# Designing a Minibinder for a Bacterial Cupin Domain

The starting design is a 91-residue minibinder that rests against a bacterial cupin domain-containing protein.

Target: MQDSFIKLTDFDKSAIYLTDYSGFSEWERHPAGDELVHVIEGETTLVLLNDGIESKNKLLSGEFLVVPQGVWHRFESPKGLKVLTITPPPTEHSIIKPG

Starting binder: MRRTRSSAAFLRGRIELLDDDGDFELTFEFPGEDADEEEFERLFDIILALAAIFLQFVFGGPAKLVLEEAFFDDDTNTLTLRMRARPKERA

All structures and binding outcomes here come from computation rather than measurement.

The binder's first strand and the preceding loop run alongside a target strand, with binder L11, G13 and I15 forming backbone hydrogen bonds to target V66, F64 and G62. The binder's first helix covers a largely nonpolar surface that includes target F11, L36, H38 and I86. Each mutant is compared with the parent sequence, meaning the best design so far. Swaps always name binder residues.

## 1. G13F

G13F, applied to this binder, yields a looser predicted binder of the target. Glycine 13 sits in the first strand, hydrogen-bonded to the backbone of target F64. With phenylalanine there, no reliable binding arrangement emerges. The likely explanation is that the paired strands leave too little room for a ring. Glycine stays.

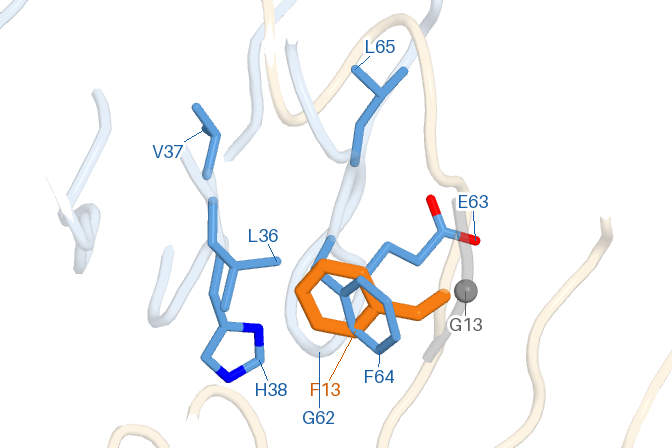
G13F is laid onto the parent's pose near target H38, E63 and F64, with the old side chain gray, the new one orange and target residues blue. Dashes in these pictures mark polar contacts in a single prediction; some don't hold up in repeat predictions, and the text doesn't count them.

## 2. R42K

R42K renders the binder no more or less sticky in the prediction. The helix arginine forms a salt bridge with D34 in a target loop, whereas lysine keeps the charge but finds no lasting partner. This bridge apparently contributes little, and the parent sequence is kept.

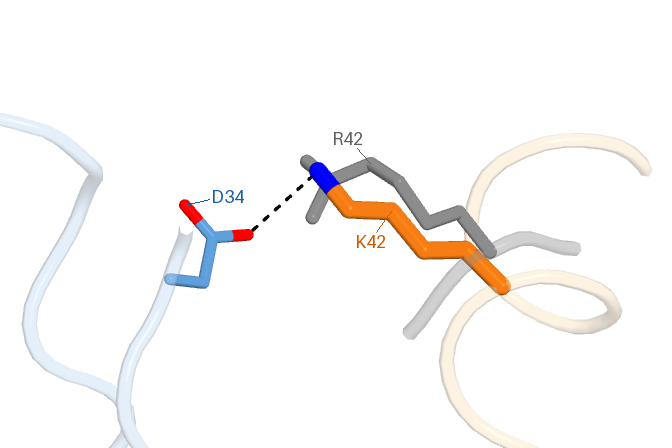
R42K is shown with target D34.

## 3. R12E

The R12E mutant is predicted to bind more weakly than the parent sequence. In the first strand, R12 forms a salt bridge with target E63, hydrogen-bonds to the backbone of K58 and leans on L65. The mutant cannot be placed on the target with confidence, plausibly because its new carboxylate repels E63. The swap is dropped.

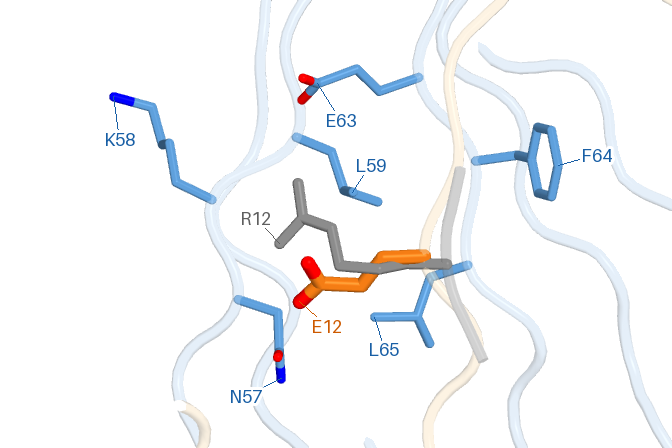
R12E is laid onto the parent's pose beside target K58, E63 and L65.

## 4. L50N

Against the parent sequence, L50N wins on predicted affinity by a wide margin. Leucine at this helix position touches target L36 and I86. Asparagine keeps the L36 contact, gives up I86, and both touches and hydrogen-bonds to H38. Elsewhere, binder L26, L43 and I46 gain contacts with target F64, V66 and F11, respectively.

A polar group at an interface can repay the cost of shedding water if it finds a partner, and H38 seems to supply one. The added contacts suggest that the binder also seats better. This mutant becomes the parent sequence.

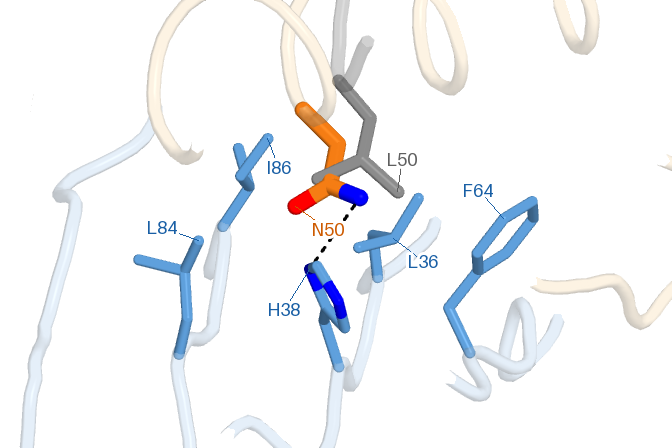
L50N is shown among target L36, H38 and I86.

## 5. I46M

Grafting I46M onto the parent sequence improves its predicted grip. Isoleucine, one helical turn from N50, meets target F11 and L36. Methionine retains both and also reaches V66 and I86. Its longer, flexible side chain probably fills this hydrophobic patch more completely. M46 is carried forward.

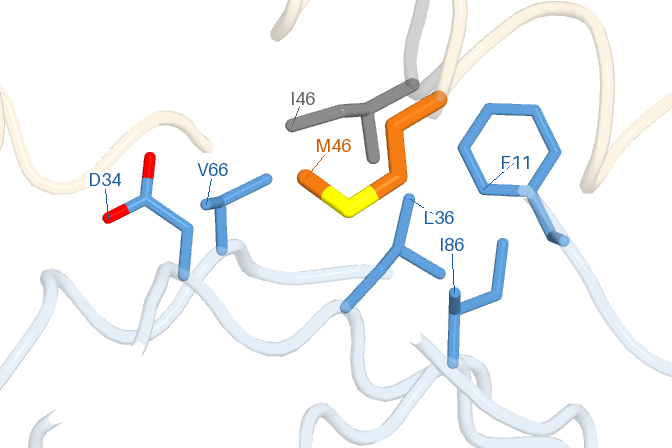
I46M is shown with target F11, L36, V66 and I86.

## 6. S6D

S6D yields a binder predicted to be equivalent to the parent sequence. The position lies in a loop, and neither serine nor aspartate makes steady contact with the target, so the added charge has no evident partner. Serine stays.

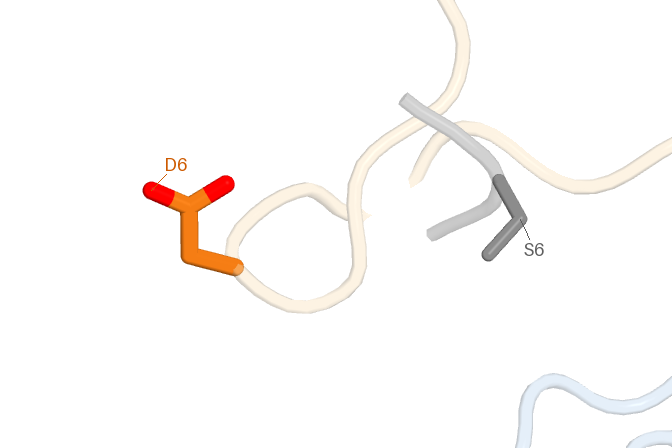
S6D is shown with the old binder laid onto the new pose and no target residue close enough to draw.

## 7. I15L

I15L leaves the modelled binder about as sticky as before. Both side chains touch target H38, and both residues keep the backbone hydrogen bond to G62. Leucine loses isoleucine's contact with F64, which seems dispensable at this strand position. The parent sequence is unchanged.

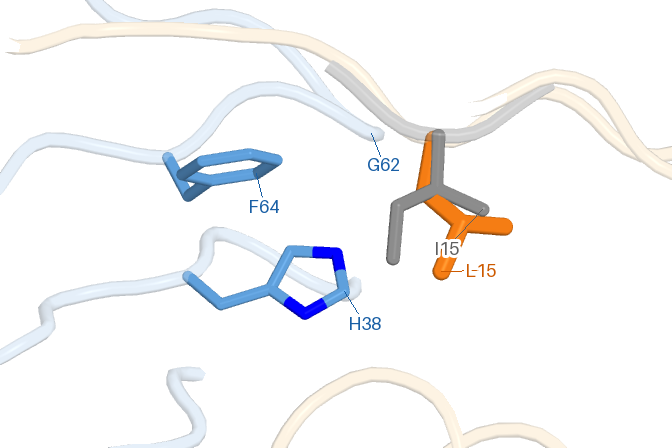
I15L is shown beside target H38, G62 and F64.

## 8. F54M

With F54M, the binder is expected to bind more weakly than the parent sequence. The phenylalanine ring extends from the helix to target H38 and I40, while methionine meets only H38. A broad, rigid ring appears to cover this surface better than a slender chain. F54 is retained.

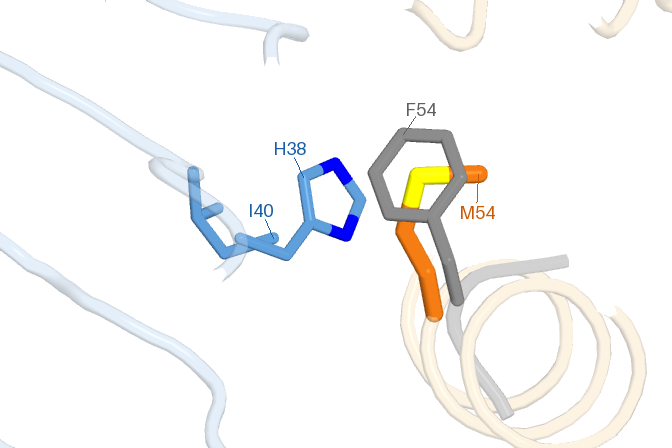
F54M is shown against target H38 and I40.

## 9. G13I

The G13I mutant loses heavily on predicted affinity. In place of glycine's backbone pairing with target F64, there is again no dependable binding arrangement. Isoleucine branches close to the backbone and usually suits strands, so the result points to crowding, as with phenylalanine. Glycine remains.

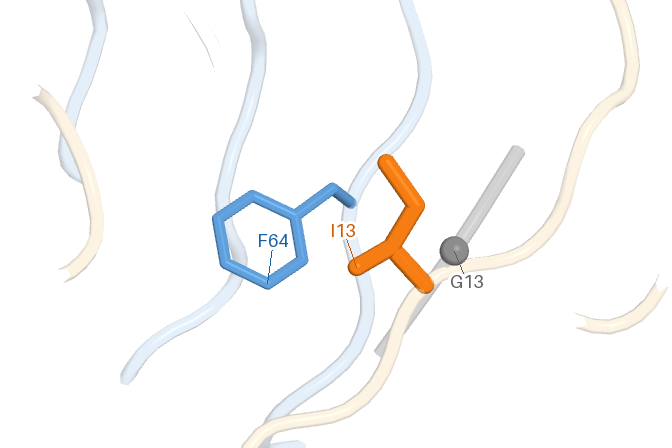
G13I is shown near target F64.

## 10. L11I, F28V and F57Y

Grafting L11I, F28V and F57Y together onto the parent sequence tightens its computed grip. In the loop, I11 preserves leucine's backbone hydrogen bond and side-chain contact with target V66. In the second strand, the smaller V28 only grazes target F64, which phenylalanine lay against. On the helix, Y57 meets target L18, whereas F57 met L8. Binder F10 also picks up target S55.

These contacts do not clearly explain the gain, and no single swap can take the credit. All three enter the parent sequence.

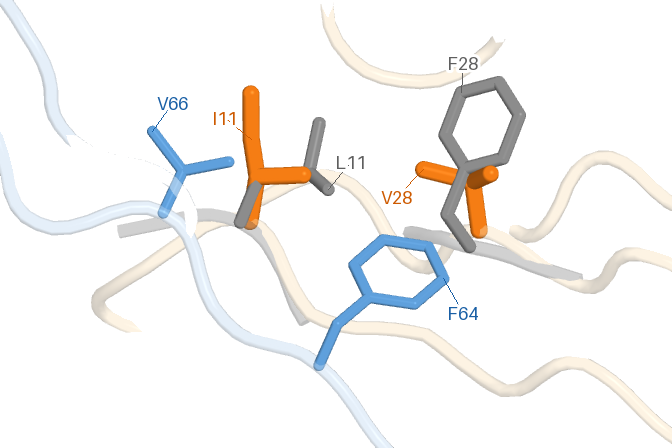
L11I and F28V are shown with target F64 and V66.

## 11. R12V

R12V yields a binder that matches the parent sequence in the prediction. Valine keeps the contact with target L65 but loses the E63 salt bridge and the hydrogen bond to K58, while binder F10 gains a contact with target N57.

Arginine's polar interactions therefore seem replaceable. This suggests that R12E suffered more from adding a negative charge than from removing a positive one. With no advantage to valine, R12 stays.

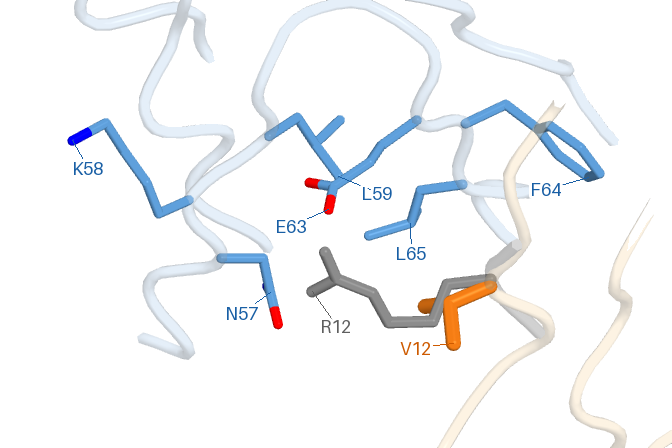
R12V is shown beside target K58, E63 and L65.

## 12. R12Q, G13W and A49M

Together, R12Q, G13W and A49M render the binder far less sticky in the model. The parent uses these positions to engage target K58, E63 and L65, to pair with F64, and to touch F11 from the helix. The mutant has no trustworthy placement on the target. Tryptophan is the leading suspect, given the other bulky residues tried at position 13, but the effects cannot be separated. None is kept.

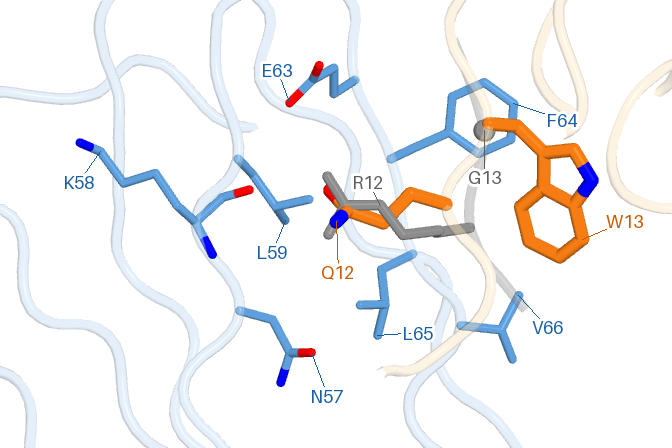
R12Q and G13W are shown along target E63, F64 and L65.

## 13. I53A

The I53A mutant is predicted to bind about as strongly as the parent sequence. In the current parent, this helix isoleucine touches target I16 and L84, and alanine retains only I16. Side-chain bulk seems to matter little here. I53 stays.

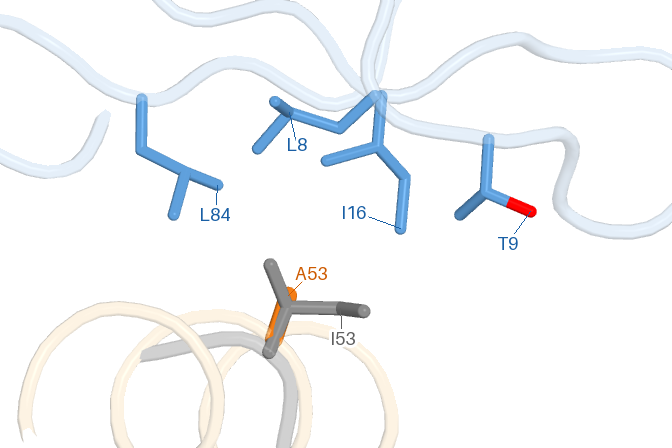
I53A is shown near target I16 and L84.

## 14. L26V, I47L and N50S

Against the parent sequence, the mutant combining L26V, I47L and N50S loses on predicted affinity. V26, in the second strand, still touches target F64. L47, on the helix, keeps F64 and adds L36. S50 hydrogen-bonds to target H38 but lacks asparagine's close fit against L36 and H38.

Elsewhere, binder R42 gains a salt bridge to target D12 and a hydrogen bond to S14, and binder I53 reaches target L8. Binder L43 and M46 lose target D34 and V66, respectively. The H38 hydrogen bond alone may be insufficient without the surrounding packing, although no swap is isolated here. The parent sequence stands.

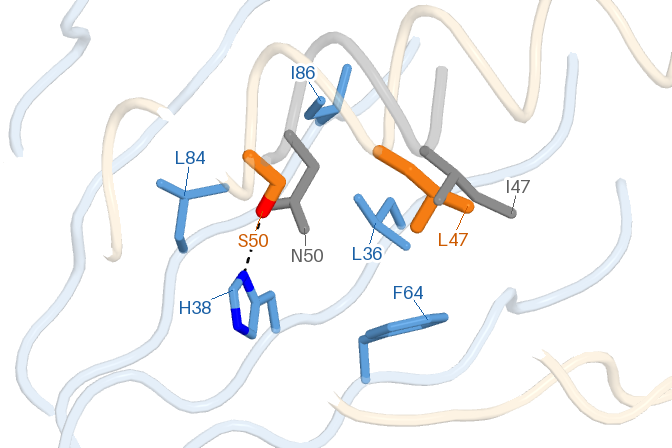
N50S and I47L are shown among target L36, H38 and F64.

## 15. S6D

Grafting S6D onto the current parent sequence leaves its predicted grip unchanged. As before, neither residue at this loop position engages the target steadily, and serine is kept.

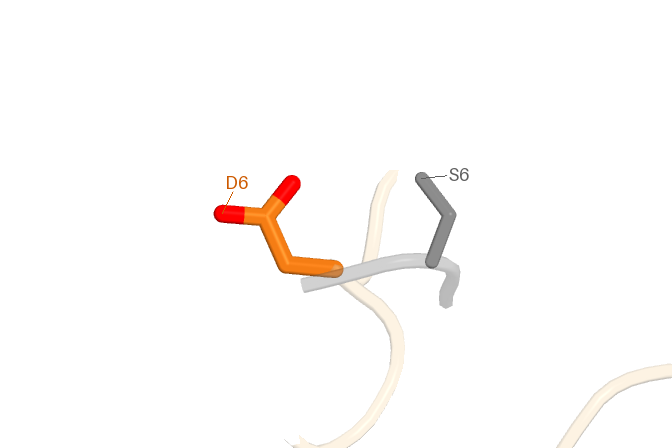
S6D is shown with the old binder laid onto the new pose, too far from the target for any of its residues to be drawn.

## 16. R12W, I15T and I47Y

R12W, I15T and I47Y, applied together, yield a much looser predicted binder. W12 lies against target L59 and E63, replacing arginine's salt bridge, hydrogen bond and L65 contact. T15 keeps the backbone pairing with target G62 but trades nonpolar contact with H38 and F64 for hydrogen bonds to H38 and the G62 backbone. Y47 loses target F64 and only brushes V66.

Binder R14 gains a salt bridge to target E63 and Y57 reaches target K82, while L43 loses target D34. The new polar contacts may fail to repay the lost packing around F64, but the blame cannot be assigned to one swap. All three are dropped.

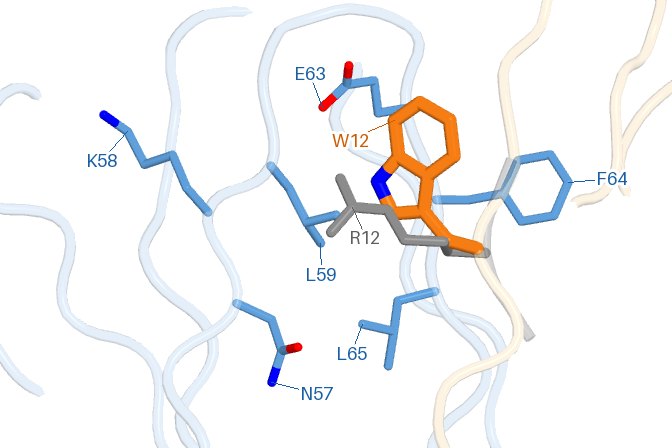
R12W is shown beside target L59, E63 and L65.

## What the target favors

The best design carries L11I, F28V, I46M, L50N and F57Y. It is predicted to bind far better than the starting design, with a confidently modelled interface.

Final binder: MRRTRSSAAFIRGRIELLDDDGDFELTVEFPGEDADEEEFERLFDMILANAAIFLQYVFGGPAKLVLEEAFFDDDTNTLTLRMRARPKERA

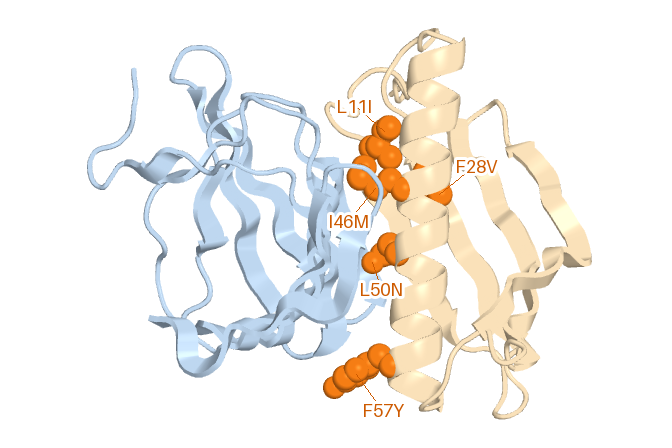
The whole final complex shows the target in pale blue, the binder in pale orange and the side chains changed from the start as orange spheres.

The predictions favor a binder that pairs its backbone with target G62, F64 and V66 and keeps glycine at position 13. On the helix, they favor asparagine at 50 to fit against and hydrogen-bond to target H38, a long nonpolar methionine at 46 to span F11, L36, V66 and I86, and an aromatic ring at 54 over H38 and I40. Nonpolar residues at binder positions 15, 26 and 47 cover target F64 in the best design, while I11, V28 and Y57 are supported only as a set.

Binder positions 6, 42 and 53 tolerate the swaps tried, as do position 15 with leucine and position 12 with valine. The predictions argue against bulk at 13, a negative charge at 12 near target E63, and replacing the ring at 54 with methionine. They also caution against gaining polar contacts at the expense of the packing around target L36, H38 and F64.